# A minibinder against a DAC domain-containing protein

The binder covered a surface of this DAC domain-containing protein where a short strand ran into a long, winding stretch of loop, bordered by helices. Acidic and basic side chains lay there among methionines, leucines and a tyrosine. All structures and outcomes described here came from computational prediction, and none was tested experimentally.

Target sequence: MAAQPTDDRMSDSIERPSPTDAEREAAPESAVLDRIRGCVEDVSLAFDRWDDAHVRGPGLYVVIERDPTTAFSDPMGSNRWPVEDCPSVFDQSGALFEAAQSVAVACDGAVVVRSDGTVRPSMVRLTQLTEAEAEAVDQLPYADWMGTRHMSALETSTRDAVFAVVTLSEENGRVTVFRDGTYEDRQRGVLGEE

Starting binder, 89 residues: MLKIKSKKIKNSSKSLDELVEIAKDFLKEFLGLPDLEVKKVKVKDDGFFDDDDDSVAIKLETSDGKKLVAMFRKDGDNLLMQMRKPIVQ

Predicted complex (target, then binder):
Amino acid sequence: MAAQPTDDRMSDSIERPSPTDAEREAAPESAVLDRIRGCVEDVSLAFDRWDDAHVRGPGLYVVIERDPTTAFSDPMGSNRWPVEDCPSVFDQSGALFEAAQSVAVACDGAVVVRSDGTVRPSMVRLTQLTEAEAEAVDQLPYADWMGTRHMSALETSTRDAVFAVVTLSEENGRVTVFRDGTYEDRQRGVLGEE
Amino acid sequence: MLKIKSKKIKNSSKSLDELVEIAKDFLKEFLGLPDLEVKKVKVKDDGFFDDDDDSVAIKLETSDGKKLVAMFRKDGDNLLMQMRKPIVQ
Repeated sequence: MAAQPTDDRMSDSIERPSPTDAEREAAPESAVLDRIRGCVEDVSLAFDRWDDAHVRGPGLYVVIERDPTTAFSDPMGSNRWPVEDCPSVFDQSGALFEAAQSVAVACDGAVVVRSDGTVRPSMVRLTQLTEAEAEAVDQLPYADWMGTRHMSALETSTRDAVFAVVTLSEENGRVTVFRDGTYEDRQRGVLGEE
Repeated sequence: MLKIKSKKIKNSSKSLDELVEIAKDFLKEFLGLPDLEVKKVKVKDDGFFDDDDDSVAIKLETSDGKKLVAMFRKDGDNLLMQMRKPIVQ
């Protein structure tokens, strides 16, 4: 069973359909990824000052776990996801959007989402690959447009405990999904398209 | 040859110009070519972290066309620098 791509009423474009229980059970990490990517794209599309060189846009950095671990991250101290308002990415879509938007403008660090969609309260900083980890993976396709966060996301996506990393660039609003040492990049002009 | 080589650097309060020079020196060490010249430098910072940039990527191109990236990250009072070879095909 596939989630519906859009509601018939298009006047409120911030609402997205949730996956069914069967879809969540069959491919839990994929359902989390689809939910997060949609939310991140909505945050990018909602910000209207990307063309203002004096304004930094919202930025997001979301790690979707495959297995619970801290091996890919260090604690980020005081930065927290508002779990009281949005404990799961599968709750109300308005709550997810508001939580993501608040974090995107106010917090540094990466949001960590478990494979069942629950969000860890503490935000983290992703660790760089060790030399040994780097030797164990294929050569990574670092692109010329990537900054430090994009390169860290690409590297982190090779770790066994990590299913995917999703980034929203505060520079220009592009949304990138990193998986298994590769990526799919979507610049703002194509966001929201299927 | 390693795909990533790391170095810890004391004093995290380096200027950008200081980081560029450190990256150039480490590039020569990483490649084992002390006389290699860097012809282009490009700094990339996407600004995800707090009111101080926590990390910066310095992209270096050598006179013979090799492209490498030094990524610096603050680690308490120190910097962790890692030099990466880009995938070039």

Each mutant was made from, and compared with, the best design so far, called the parent sequence.

## The binder loop beside target R149

The first mutant, D46F, was a poorer predicted binder. The loop aspartate had rested against target R149, forming a salt bridge with its side chain and a hydrogen bond with its backbone. Phenylalanine could supply neither bond, which may explain why the mutant had no reliably modelled position on the target.

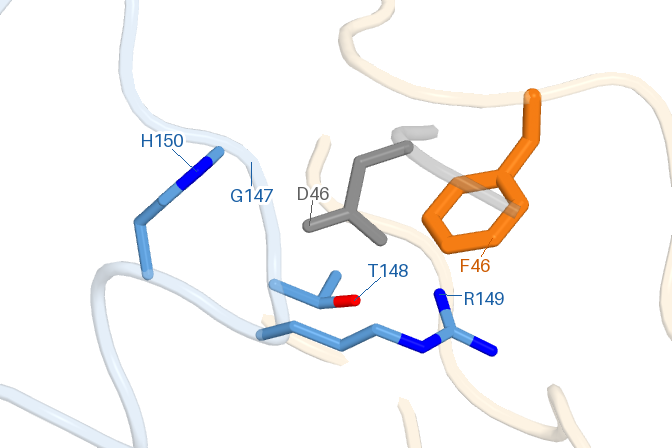
D46F, overlaid on the parent's pose near target T148, R149 and H150, with the old side chain gray, the new one orange and target residues blue. The close-ups each come from a single predicted structure, whose polar contacts are dashed; some don't hold up in repeat predictions, and the text doesn't count them.

Next door, G47A was predicted to impair binding. The glycine had made no lasting contact, yet the mutant's placement became uncertain. Glycine permits backbone angles that other residues resist, so the loop's shape may have depended on it.

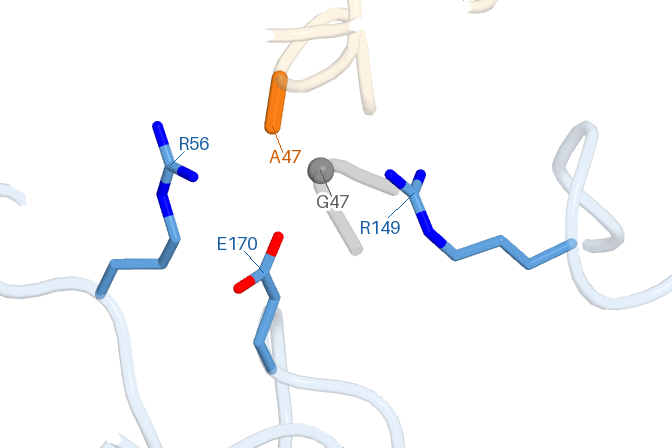
G47A, overlaid on the parent's pose near target R56, R149 and E170.

## The sheet and its adjoining loops

L80M/R84Y, both in the binder's fifth strand, gave a poorer predicted binder. L80 had only grazed target Q128, whereas R84 had lain against target Y142 and paired with target E155. No dependable complex emerged. Losing the salt bridge was a plausible cause, although neither mutation was tested alone.

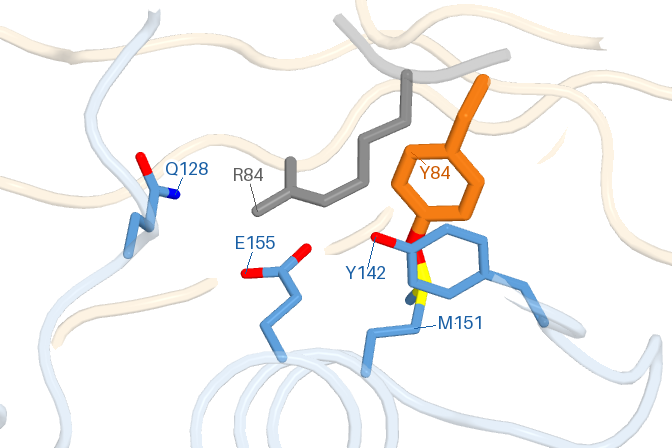
R84Y with target Q128, Y142, M151 and E155.

K5Y/S55H was predicted to impair binding severely. K5, in the N-terminal loop, had scarcely reached target E131, while S55, in the third strand, had fitted against target T148 and hydrogen-bonded to it. A histidine ring may have crowded that spot, but the mutant's pose was unresolved and the tyrosine could also have contributed.

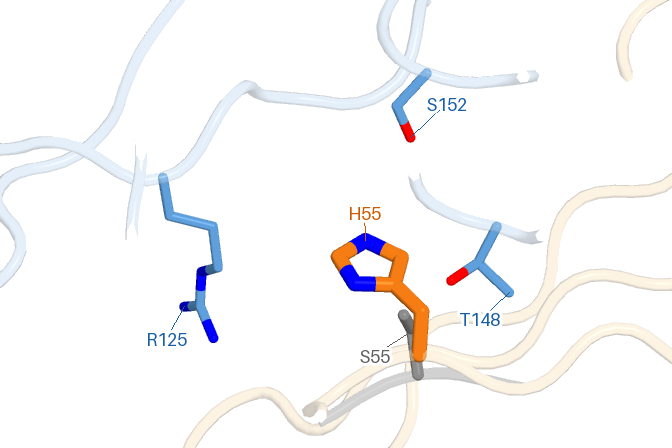
S55H, overlaid on the parent's pose near target R125, T148 and S152.

With K5L/F49L, predicted binding was essentially unchanged. Neither loop leucine engaged the target, and the residues they replaced had done little there, although binder I4 lost its contact with target L129. The parent sequence was kept.

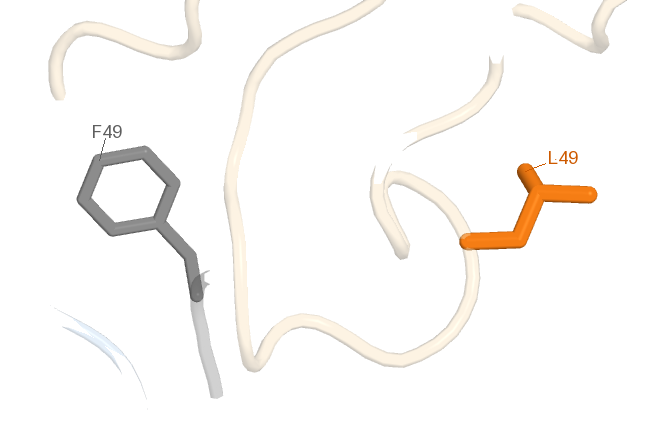
F49L, with the parent laid onto the new pose and no target residue near enough to draw.

G47E yielded a poorer predicted binder. As with alanine, replacing this noncontacting loop glycine left the complex ill-defined. That both a small neutral residue and an acidic one fared badly suggested a need for glycine's backbone freedom.

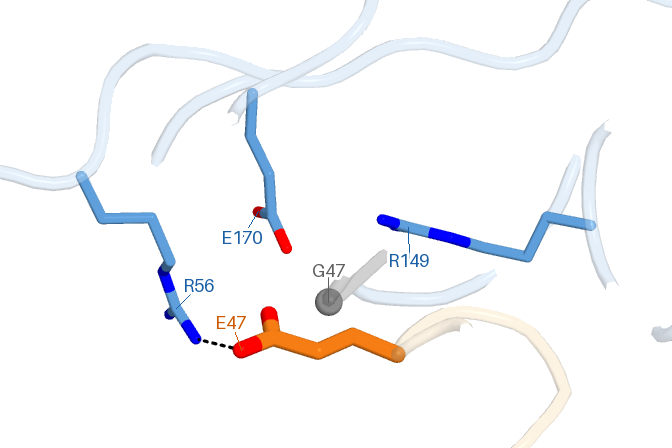
G47E with target R56, R149 and E170.

D46R was a much poorer predicted binder. It put a positive charge where the loop aspartate had paired with target R149, and no convincing pose was found. Together with D46F, it suggested that removing the acid was costly and that a repelling charge cost more.

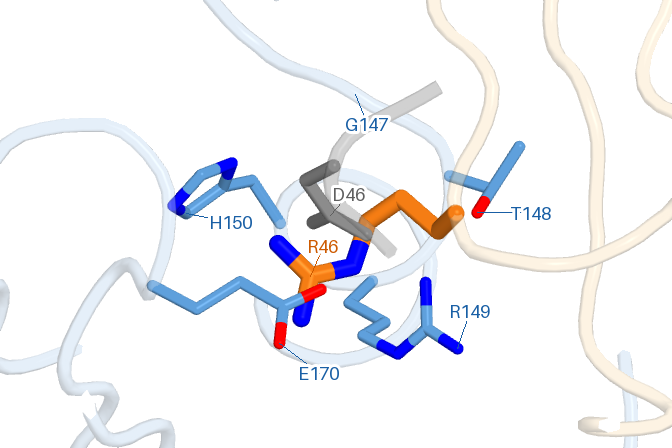
D46R, overlaid on the parent's pose near target T148, R149, H150 and E170.

## The face over target M151, P141 and Q128

K59M/I87K was predicted to improve binding. In the third strand, K59 had hydrogen-bonded to the backbone of target D144 and M146; methionine instead settled against target M151, a suitably nonpolar partner. In the C-terminal loop, I87 had touched only target P141, whereas lysine lay along target Q139, L140 and P141 and made a backbone-to-backbone hydrogen bond with L140.

The binder also shifted. Its A57 replaced V69 against target M151, its K44 reached the backbone of target D144, and its K3 paired with target D138. Binder R73 moved away from the like charge of target R125. The gain could not be assigned to either mutation, and both passed into the new parent sequence.

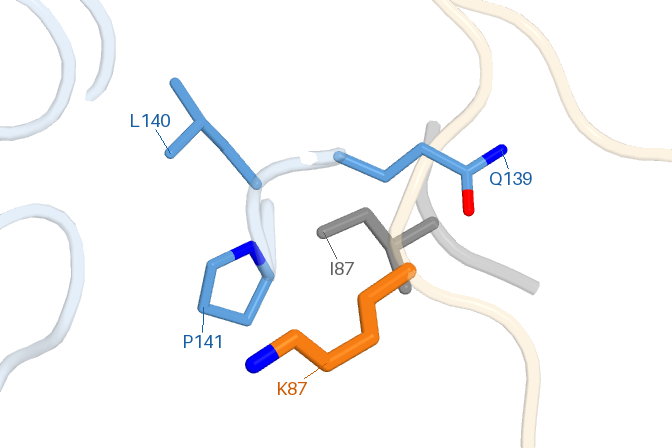
I87K with target Q139, L140 and P141.

Shortening a fifth-strand side chain with Q82N made a poorer predicted binder. Glutamine had lain against target Q128 and hydrogen-bonded to the backbone of target L129. Asparagine, one methylene shorter, bonded to Q128 instead. The longer reach to the backbone appeared to be worth more.

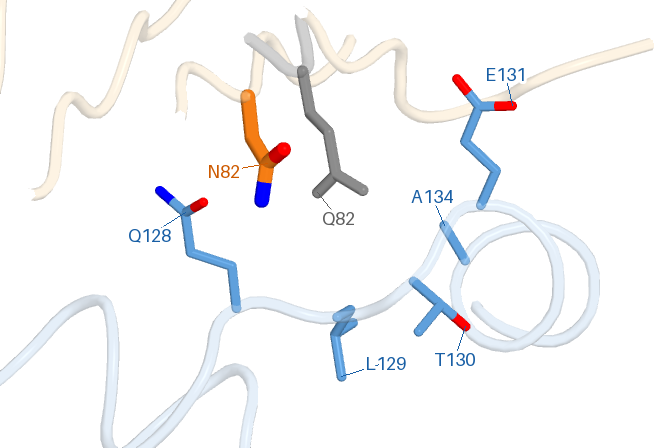
Q82N with target Q128, L129, T130 and E131.

R73W/Q82N was also predicted to impair binding. R73, in the fourth strand, had rested on target Q128, as had binder Q82, and the double mutant could not be placed with confidence. Rigid tryptophan may have suited this polar patch badly, but Q82N was already unfavorable alone, so the tryptophan's share was unclear.

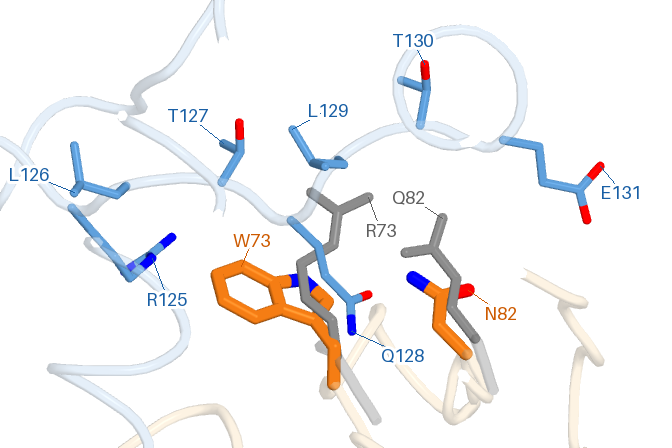
R73W/Q82N with the target segment from R125 to E131.

## The binder's termini and the target's acidic patches

I4T produced a better predicted binder and joined the parent sequence. In the N-terminal loop, isoleucine had contacted target A134 and E135; threonine contacted target E131 and A134. A smaller, polar side chain may have suited this acidic helix better. Elsewhere, binder D53 gained a salt bridge with target R125 and binder K3 came to rest on target E135, so the benefit need not have been local.

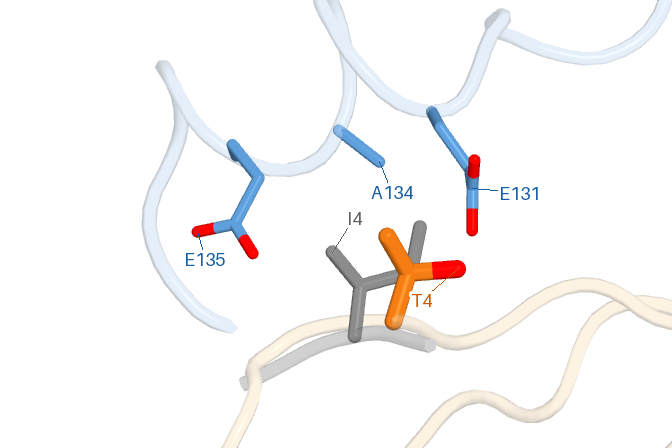
I4T with target E131, A134 and E135.

In the C-terminal loop, V88N was predicted to impair binding. Neither valine nor asparagine held a contact with the target, so direct interactions offered no explanation. The effect may have been indirect, since the mutant lost several distant contacts, including the bridge between binder D53 and target R125.

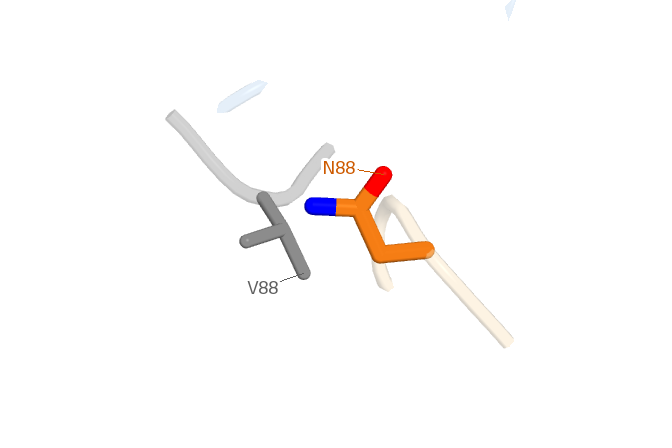
V88N, with the parent laid onto the new pose and no target residue near enough to draw.

K44Y, in the second strand, was a far poorer predicted binder. Lysine had donated a hydrogen bond to the backbone of target D144. Tyrosine lost that bond and pressed against target D144, M146 and M151, while binder M59 lost contact with D144 and M151. The ring apparently displaced a useful neighbor, showing that more packing at one position need not help the whole interface.

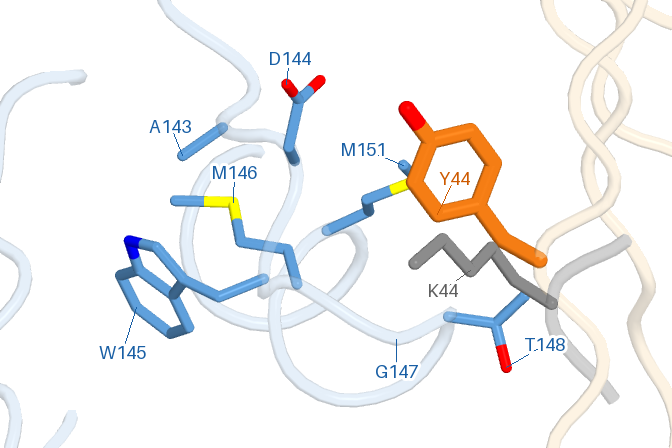
K44Y with target D144, W145, M146 and M151.

Predicted binding also suffered with K3Q. The N-terminal lysine had lain against target E135, whereas glutamine moved to target Q139, and contacts were rearranged elsewhere. Removing a positive charge near target E135 and D138 may have weakened the attraction to this patch.

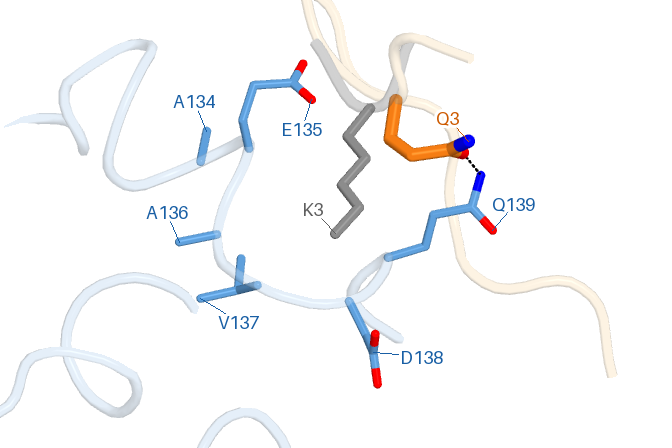
K3Q with target E135, V137, D138 and Q139.

P86R, at the end of the fifth strand, was predicted to improve binding and was carried forward. Proline had simply rested on target Y142. Arginine kept that contact, added a hydrogen bond to the Y142 backbone and formed a salt bridge with target D144. Unlike proline, it offered both hydrogen-bond donors and a positive charge, which probably suited this acidic loop. Binder K5 also engaged target A134 and D138, while binder K3 left target E135.

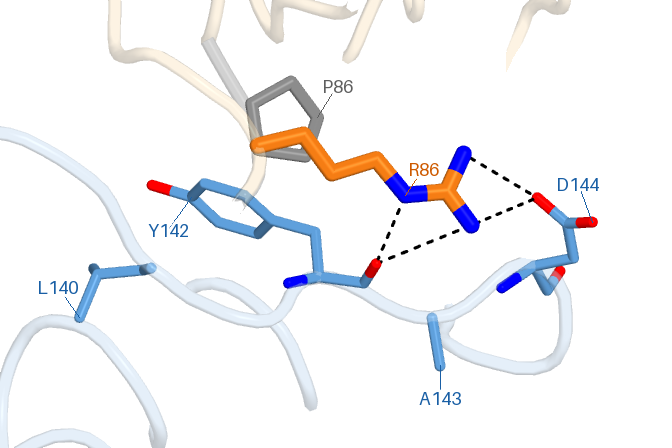
P86R with target L140, Y142, A143 and D144.

At the same position, R86I was predicted to impair binding sharply. Isoleucine still touched target Y142, but the hydrogen bond and the salt bridge to target D144 disappeared, as did binder K5's bonds to the target. Both proline and isoleucine thus pointed to arginine's polar interactions as the likely source of its advantage.

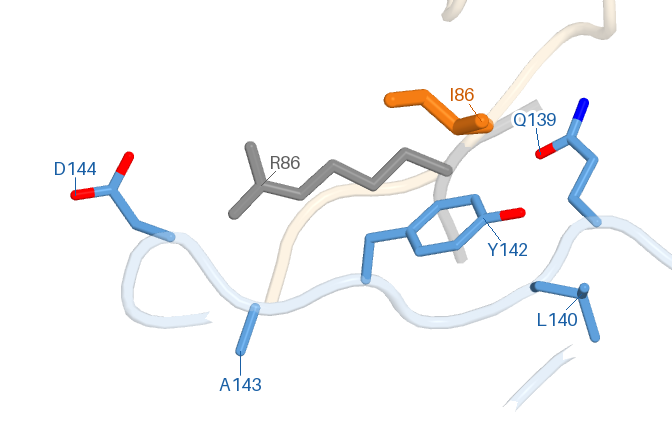
R86I with target L140, Y142, A143 and D144.

## The whole interface

The best design carried I4T/K59M/P86R/I87K. It was a far better predicted binder than the starting sequence, and its interface was modelled with confidence.

Final sequence: MLKTKSKKIKNSSKSLDELVEIAKDFLKEFLGLPDLEVKKVKVKDDGFFDDDDDSVAIMLETSDGKKLVAMFRKDGDNLLMQMRKRKVQ

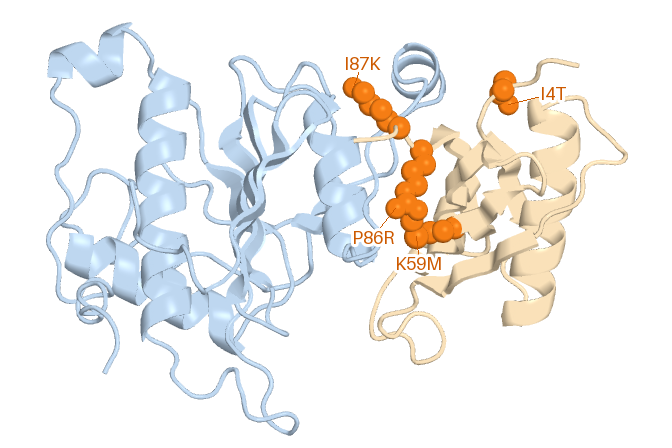
The final complex, with the target pale blue, the binder pale orange and the side chains changed from the start as orange spheres.

Against this target, the predictions favored a binder strand and tail running along target residues 137 to 144, held by backbone hydrogen bonds from binder K85 and K87 and by long, basic side chains. Binder R86 paired with target D144, with the clearest support from single mutations, while binder R84 paired with target E155; both lay against target Y142. Binder K44 bonded to the backbone of the same loop, and position 82 appeared to need glutamine's length to reach target L129.

Nearby, binder A57, M59 and M71 formed a nonpolar patch on target M151, with the small S55 against target T148, although none was tested singly. At the N-terminus, the predictions preferred lysine at position 3 and threonine at position 4, beside the target's acidic helix.

The changes to avoid were an aromatic ring at position 44, a nonpolar residue at 86, a shorter amide at 82 and asparagine at 88. Binder D46 and G47 also resisted replacement, but were tested only in the starting pose; in the final one, D46 sat near the like charge of target E171, and its value there remained untested.